The target is a Fis family transcriptional regulator from Burkholderiaceae, or possibly one domain of it. Its site is a mostly helical surface where leucines lie among polar and charged side chains.

Target sequence: MDQASVREQSLAYHLALATCRNGHGNGHLCNELMRAIYVAWFLQQAGYGNEPVEKFKTTEHAIEDALARAHESNEWLLAGDAMPAFEGLLALHDSQLAVAPLHKIIEAERRLKHFLAGTASSPIPETDRGDF

Starting design, a 66-residue minibinder: SVPEFIKMLIELFKQNEEYITTPEEKEKVIERIIKEFEKLDDFEENRKLIIDLVTTAVSFVYKRKK

Predicted starting complex, target first:
Amino acid sequence: MDQASVREQSLAYHLALATCRNGHGNGHLCNELMRAIYVAWFLQQAGYGNEPVEKFKTTEHAIEDALARAHESNEWLLAGDAMPAFEGLLALHDSQLAVAPLHKIIEAERRLKHFLAGTASSPIPETDRGDF
Amino acid sequence: SVPEFIKMLIELFKQNEEYITTPEEKEKVIERIIKEFEKLDDFEENRKLIIDLVTTAVSFVYKRKK
């Protein structure tokens, strides 16, 4: 029953990215992208996908930078050099939604909800590259 | 406005999605939908955005049929 809703949700994420890529982003659209990225991360932890953690961190940092800039200047800008990582992770999420059982998707969304209710800044571990 | 472009895209997309079965039909559907957007007074100032939205939606469906 989920198939139509899953398809609509996937399309909405891709349209959100296209909107932000063209300079028309806003807080709602950036939050939608963040949700997609974090749910994709949780589904990958559940065994659905095999993208490098660095890709998830790249998109997370781009959203964090857009949020910080919006607080200063009221402009929601996603860095253009992060677009390939966003595209790759939305494609990952499309395949996760197509193959994962509904209860795994619901669990991943619960993990997102629990993360958002908590105090942690990210559910994604830091990379070993040591940016410091 | 962007919400109105997205509403129009979804309507036109629903009318055409059954035909997105080959690379050739994909391109034809993109062209048809863009021609409807070309009728808008503000098409030219939003050309890049509209083309990107249309291409994104049509490519999304095409990929799912593979």
């Amino acid at each position: 029953m989920d198939q139509a809703s899953v398809r609509e949700q996937s399309l909405a994420y891709h349209l959100a990215l296209a909107t932000c890529r063209n300079g028309h982003g806003n807080g709602h659209l950036c939050n939608e992208l963040m949700r997609a990225i974090y749910v994709a991360w949780f589904l990958q932890q559940a065994g659905y996908g095999n993208e490098p953690v660095e890709k998830f961190k790249t998109t997370e940092h781009a959203i964090e930078d857009a949020l910080a800039r919006a607080h200063e200047s009221n402009e929601w800008l996603l860095a253009g050099d992060a677009m390939p990582a966003f595209e790759g992770l939305l494609a990952l999420h499309d395949s996760q939604l197509a193959v994962a059982p509904l209860h795994k998707i619901i669990e991943a969304e619960r993990r997102l909800k629990h993360f958002l209710a908590g105090t942690a800044s990210s559910p994604i571990p830091e990379t070993d590259r040591g940016d410091f | 406005s962007v919400p109105e472009f997205i509403k129009m895209l979804i309507e036109l997309f629903k009318q055409n999605e059954e035909y997105i079965t080959t690379p050739e039909e994909k391109e034809k559907v993109i062209e048809r939908i863009i021609k409807e957007f070309e009728k808008l007074d503000d098409f030219e100032e939003n050309r890049k955005l509209i083309i990107d939205l249309v291409t994104t939606a049509v490519s999304f469906v095409y990929k799912r049929k593979k």

Binder helices 1 and 3 face target Leu11, His14 and Leu15, with target Arg7 and Ser10 toward one end of the site and Arg21, Asn22 and the loop residue His24 toward the other. Nothing here has been measured: all structures and effects on binding are computed predictions. Each mutant is made from the best design so far.

The Val2Asn/Leu9Tyr mutant is dropped, as it is predicted to bind worse than the start. In the starting binder's helix 1, Val2 rests against target His24 and Leu9 against target Leu15. The mutant cannot be placed reliably on the target, and either the polar asparagine or the bulkier tyrosine could be responsible.

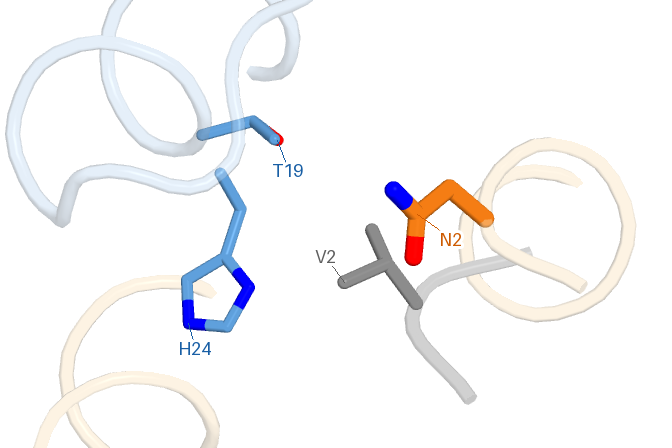
Val2Asn overlaid on the earlier design's pose near target Thr19 and His24, with the old side chain gray, the new one orange and target residues blue. Only one of the repeated predictions is pictured each time, with dashes for its possible hydrogen bonds; the text follows the consensus of the predictions, so the two can differ.

Thr56Ser is a step back in predicted binding. Binder Thr56, on helix 3, lies against target His14 and Leu15. Serine keeps the hydroxyl but lacks the methyl group, which probably supplies some of that packing, though the mutant's own contacts are uncertain.

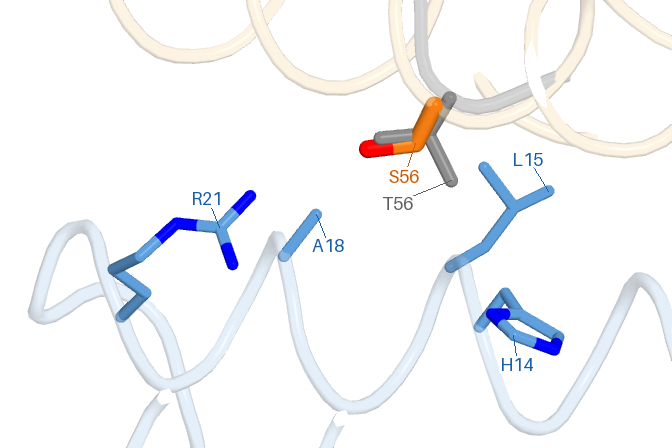
Thr56Ser with target His14, Leu15, Ala18 and Arg21.

The Lys48Asn/Phe60Asp mutant is expected to lose affinity. On binder helix 3, Lys48 only grazes target Asn22, whereas Phe60 covers target Ser10, Leu11 and His14. No dependable bound structure emerges. Trading a broad nonpolar ring for a small charged group is the likelier cause, but the edits are not separated.

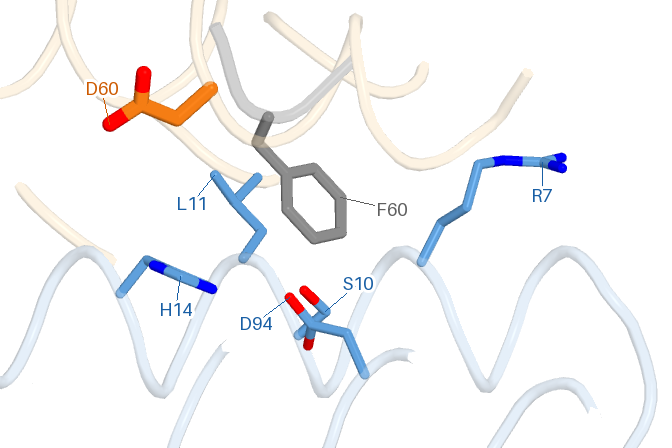
Phe60Asp with target Arg7, Ser10, Leu11, His14 and Asp94.

Between Leu53Val/Arg64Pro and the starting design, the predicted advantage goes to the start. There, binder Leu53 meets target Leu15, and binder Arg64 sits near the like charge of target Arg7. The mutant's placement is unclear; valine may fall short of Leu15, and proline may disturb the end of helix 3.

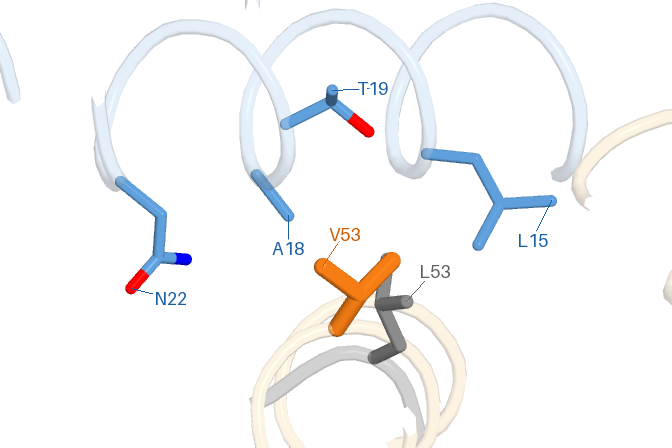
Leu53Val with target Leu15, Ala18, Thr19 and Asn22.

Set against the start, Asp52Glu/Phe60Asn shows inferior computed binding. Binder Asp52, on helix 3, forms a salt bridge with target Arg21 and a hydrogen bond with target Asn22. The new contacts are unresolved, but the longer glutamate could misalign these interactions, while asparagine offers much less nonpolar surface than Phe60.

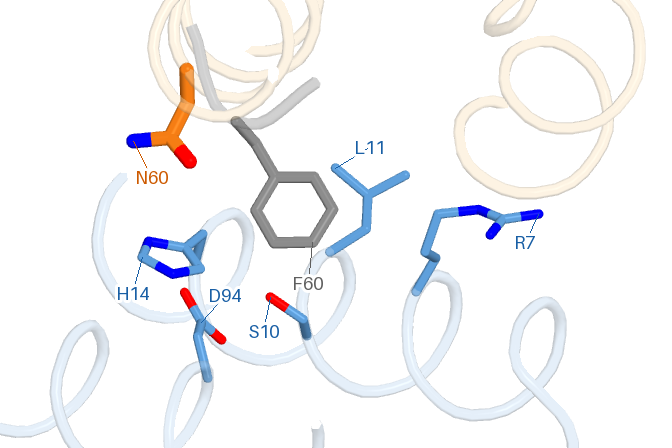
Phe60Asn with target Arg7, Ser10, Leu11, His14 and Asp94.

The binder bearing Ala57Arg is predicted to engage the target less tightly than the start does. Ala57, on helix 3, lightly brushes target Leu11 and Leu15. A long, charged side chain probably fits poorly beside these leucines, and the mutant has no well-defined binding position.

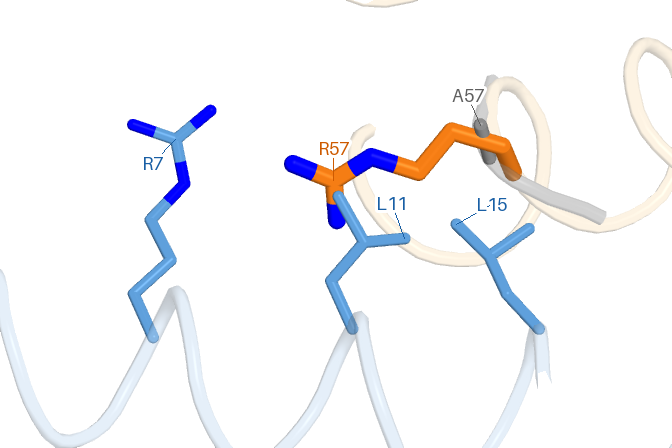
Ala57Arg overlaid on the earlier design's pose, with target Arg7, Leu11 and Leu15.

The Ile6Leu/Arg64Met mutant is a keeper, predicted to bind better. On helix 1, Ile6 only skims target Leu15 and Thr19, while Leu6 settles against Leu15. Met64 makes slight contact with target Arg7 and removes the positive charge that faced it. Closer packing, less repulsion or both could explain the gain, and both edits carry forward.

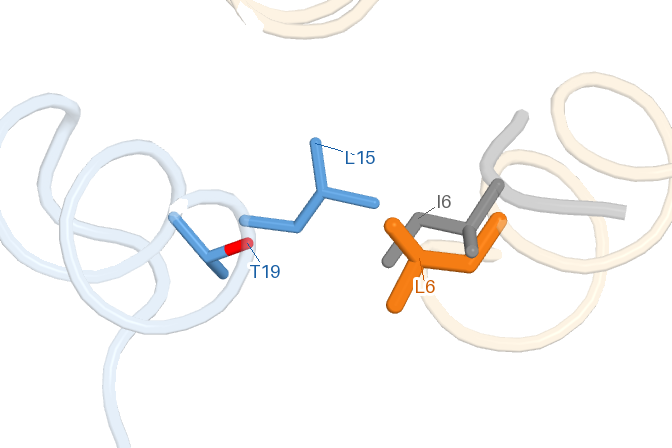
Ile6Leu with target Leu15 and Thr19.

Val2Ala/Leu9Pro is a large predicted regression from the best design so far. The edits shrink the binder's contact residue for target His24 and replace one of its partners for target Leu15. Proline also lacks the backbone hydrogen-bond donor that a helix uses, so helix 1 may suffer. No reliable complex is obtained.

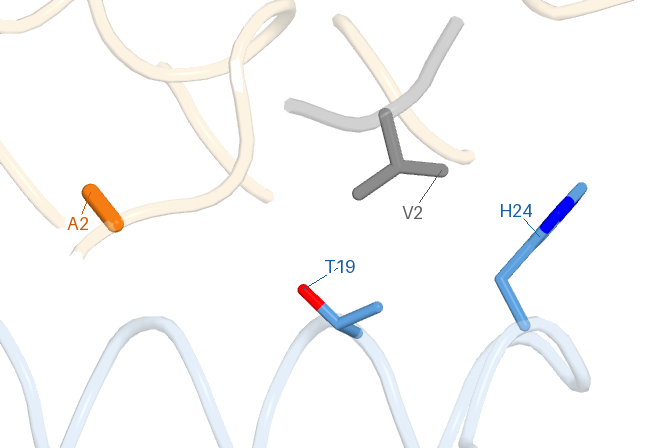
Val2Ala overlaid on the earlier design's pose, with target Thr19 and His24.

The Ile10Val/Ala57Val mutant is expected to lose a great deal of affinity. Binder Ile10, on helix 1, has no lasting target contact, and Ala57 just reaches target Leu11 and Leu15. With the mutant's placement uncertain, the contacts do not explain so large a loss. Crowding at 57 or looser packing within the binder is possible.

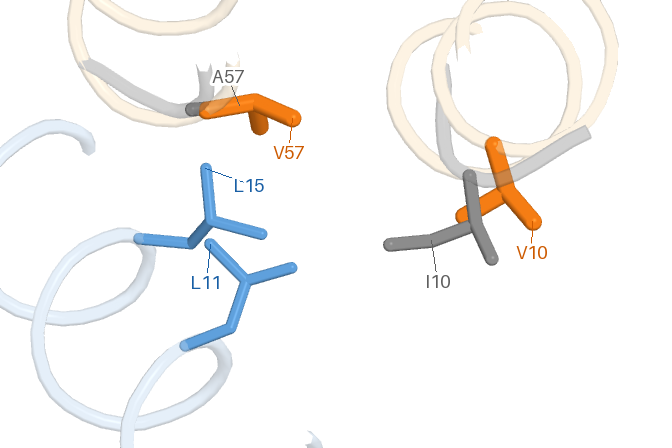
Ile10Val and Ala57Val with target Leu11 and Leu15.

Phe60Tyr against the best design so far is roughly a tie in predicted binding. Tyrosine keeps the ring's contacts with target Ser10, Leu11 and His14, hydrogen-bonds to Ser10 and reaches target Asp94. Binder Met64 also gains contact with Asp94, but binder Thr56 loses a hydrogen bond to target Arg21. These changes may cancel, and Phe60 stays.

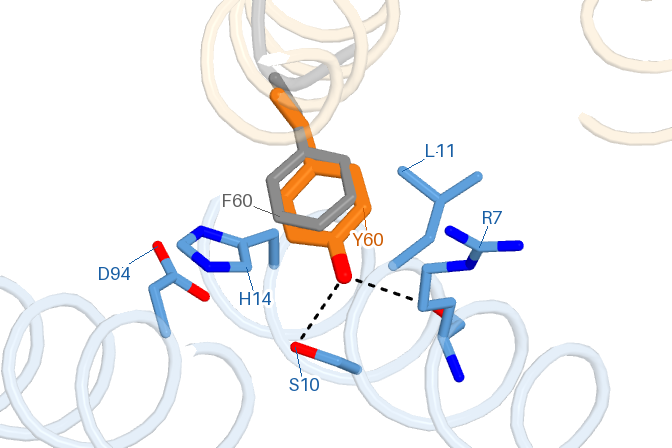
Phe60Tyr with target Arg7, Ser10, Leu11, His14 and Asp94.

Compared with the best design so far, Leu49Asn/Ala57Trp has far inferior modelled binding. Leu49, on helix 3, normally leans on target Asn22 and His24. Asparagine may weaken that packing, and tryptophan may overfill the space beside target Leu11 and Leu15, but there is no trustworthy structure to tell which matters.

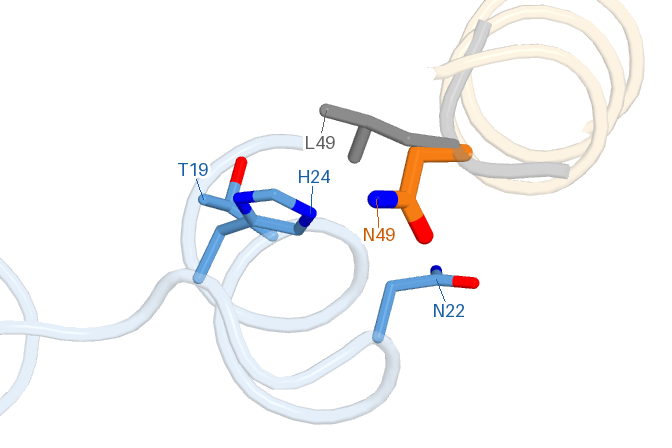
Leu49Asn overlaid on the earlier design's pose, with target Thr19, Asn22 and His24.

The binder bearing Ile10Tyr/Phe60Leu is predicted to hold the target more tightly, and becomes the best design so far. Leu60 covers target Ser10, Leu11 and His14 as phenylalanine did, and position 10 still has no consistent target contact. Elsewhere, binder Glu17 gains a salt bridge to target Arg7, and binder Val61 and Met64 gain contact with target Arg7 and Val6, respectively. The binder may sit a little differently, though neither edit can be credited alone.

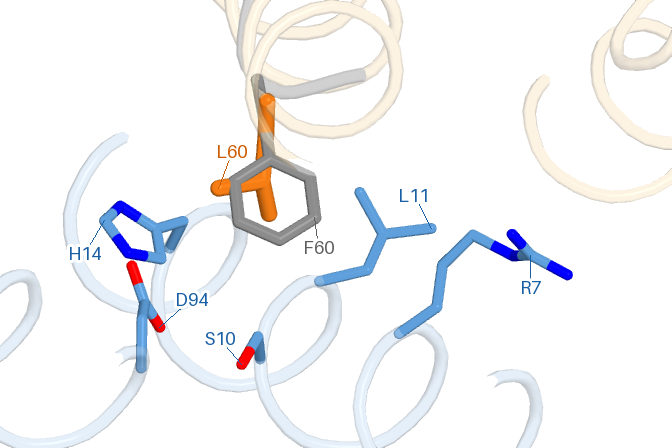
Phe60Leu with target Arg7, Ser10, Leu11, His14 and Asp94.

The Leu53Phe mutant is dropped, with far worse predicted binding. Leu53 fits against target Leu15, whereas the phenylalanine version finds no clear placement. The larger, rigid ring probably cannot fit the space that leucine occupies.

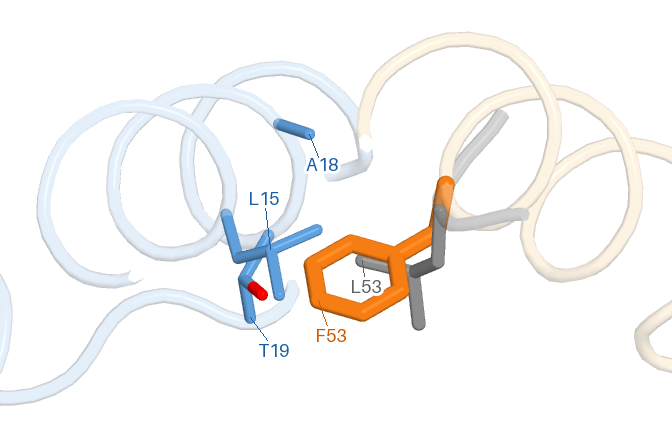
Leu53Phe overlaid on the earlier design's pose, with target Leu15, Ala18 and Thr19.

Lys48Tyr/Asp52Trp marks a steep fall in computed binding. Lys48 has only a glancing contact with target Asn22, but replacing Asp52 removes the carboxylate that pairs with target Arg21 and Asn22. That loss is a plausible cause, although two bulky rings arrive together and their contacts cannot be assigned.

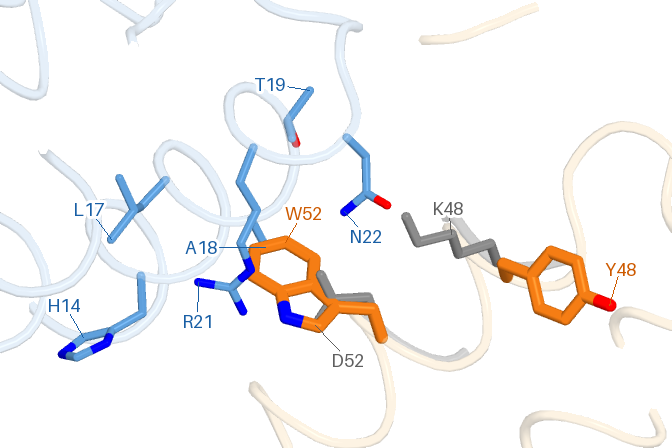
Lys48Tyr and Asp52Trp overlaid on the earlier design's pose, with target His14, Leu17, Ala18, Thr19, Arg21 and Asn22.

The Met64Phe mutant is expected to lose much of its affinity. Met64 lies against target Val6, Arg7 and Ser10, and phenylalanine keeps these contacts while adding target Asp94. The contacts therefore do not account for the result: touching more of the target does not guarantee a better prediction.

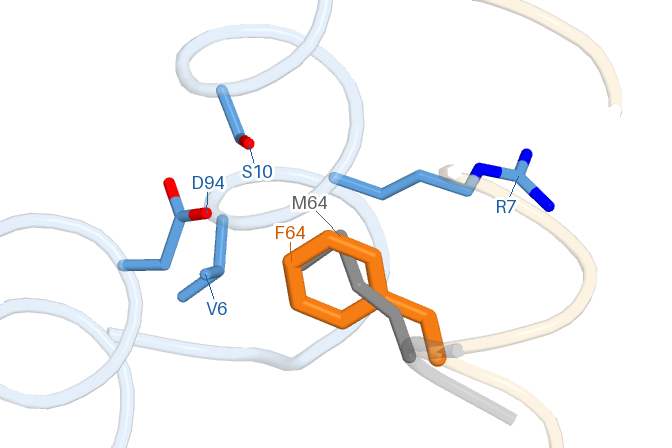
Met64Phe with target Val6, Arg7, Ser10 and Asp94.

Between Leu60Phe/Lys63Arg and the best design so far, the predicted advantage goes to the mutant, and both edits are kept. Late in helix 3, Lys63 hardly reaches target Ala91, whereas Arg63 forms a salt bridge with target Asp94. The restored Phe60 adds target Arg7 to the contacts leucine made. Together these may outweigh the contacts lost between binder Val61 and target Arg7, and between binder Met64 and target Val6 and Arg7.

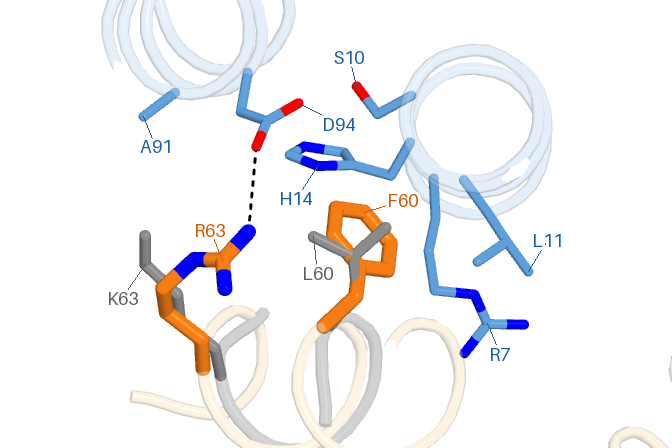
Leu60Phe and Lys63Arg with target Arg7, Ser10, Leu11, His14, Ala91 and Asp94.

Set against the best design so far, Lys66Gln has superior predicted binding and carries forward. This is the binder's last residue, in a loop, and neither side chain stays in contact with the target. The edit removes a positive charge, but the contacts offer no explanation.

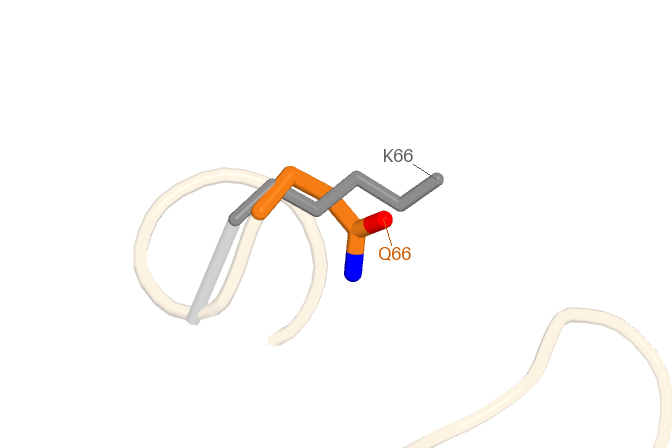
Lys66Gln, with no target residue close enough to be drawn.

The binder bearing Leu9Ala is predicted to engage the target far less tightly. Alanine loses the contact Leu9 makes with target Leu15. Binder Tyr10, which by now also rests on Leu15, loses its contact too. This suggests that Leu9 both covers the target leucine and supports the packing next to it.

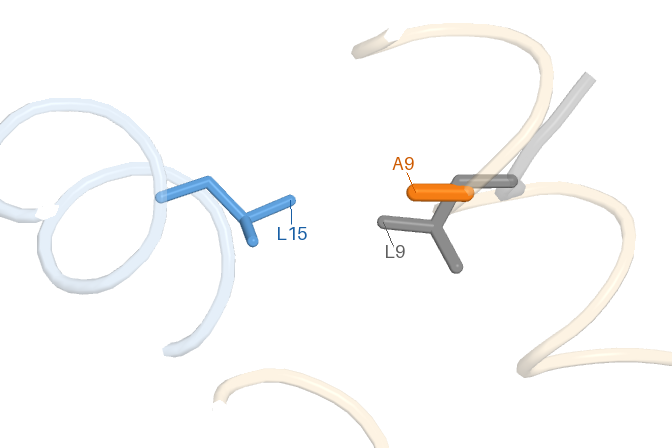
Leu9Ala with target Leu15.

The Phe13Leu mutant is kept, as it is predicted to bind better. On helix 1, Phe13 sits against target Leu11, while leucine only brushes it. Reduced contact does not explain a gain, though the smaller side chain might let its neighbours settle more comfortably.

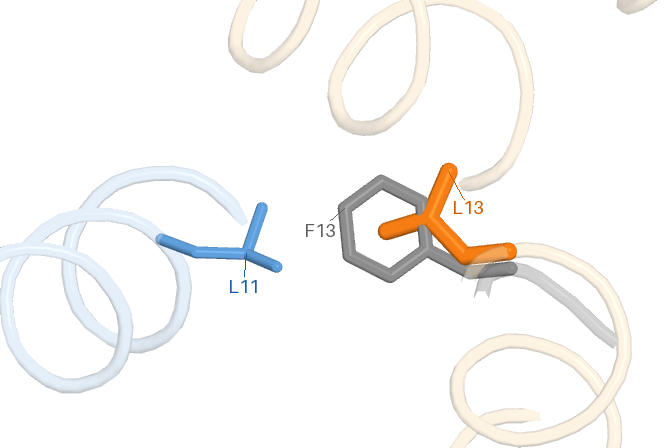
Phe13Leu with target Leu11.

The best design overall is the start with Ile6Leu/Ile10Tyr/Phe13Leu/Lys63Arg/Arg64Met/Lys66Gln. It is predicted to bind far better than the start, and its interface is modelled with confidence.

Final sequence: SVPEFLKMLYELLKQNEEYITTPEEKEKVIERIIKEFEKLDDFEENRKLIIDLVTTAVSFVYRMKQ

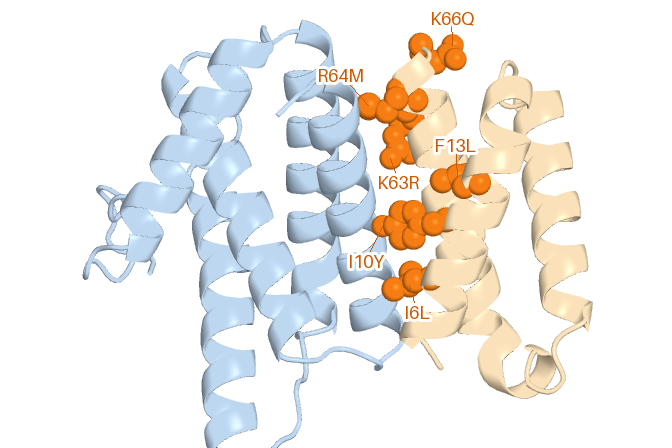
The final complex, with the target pale blue, the binder pale orange and side chains that differ from the start as orange spheres.

Against this target, the predictions favor a closely fitted nonpolar cluster around target Leu15, made of binder leucines at 6, 9 and 53 together with Tyr10 and Thr56. Single edits support keeping Leu9, Leu53 and Thr56 in particular. Binder position 60 is best filled by a sizeable, largely nonpolar side chain over target Ser10, Leu11 and His14: phenylalanine and tyrosine fare about equally, and leucine also appears in an improved design. Leucine is preferred to phenylalanine at binder position 13. Binder Val2 and Leu49 cover target His24, though neither is tested alone.

Around that cluster, the predictions favor complementary charge, with binder Asp52 facing target Arg21 and Asn22, binder Arg63 facing target Asp94, and a neutral, flexible Met64 beside target Arg7. The evidence for this charge pattern comes from paired edits. Glutamine is also preferred to lysine at the binder's end.

The predictions disfavor alanine at binder position 9, serine at 56 and phenylalanine at 53 or 64. Every mutant that enlarges Ala57, puts a small polar residue at 60 or introduces proline into a helix also fares worse, so these are best avoided, although most are seen only alongside another edit.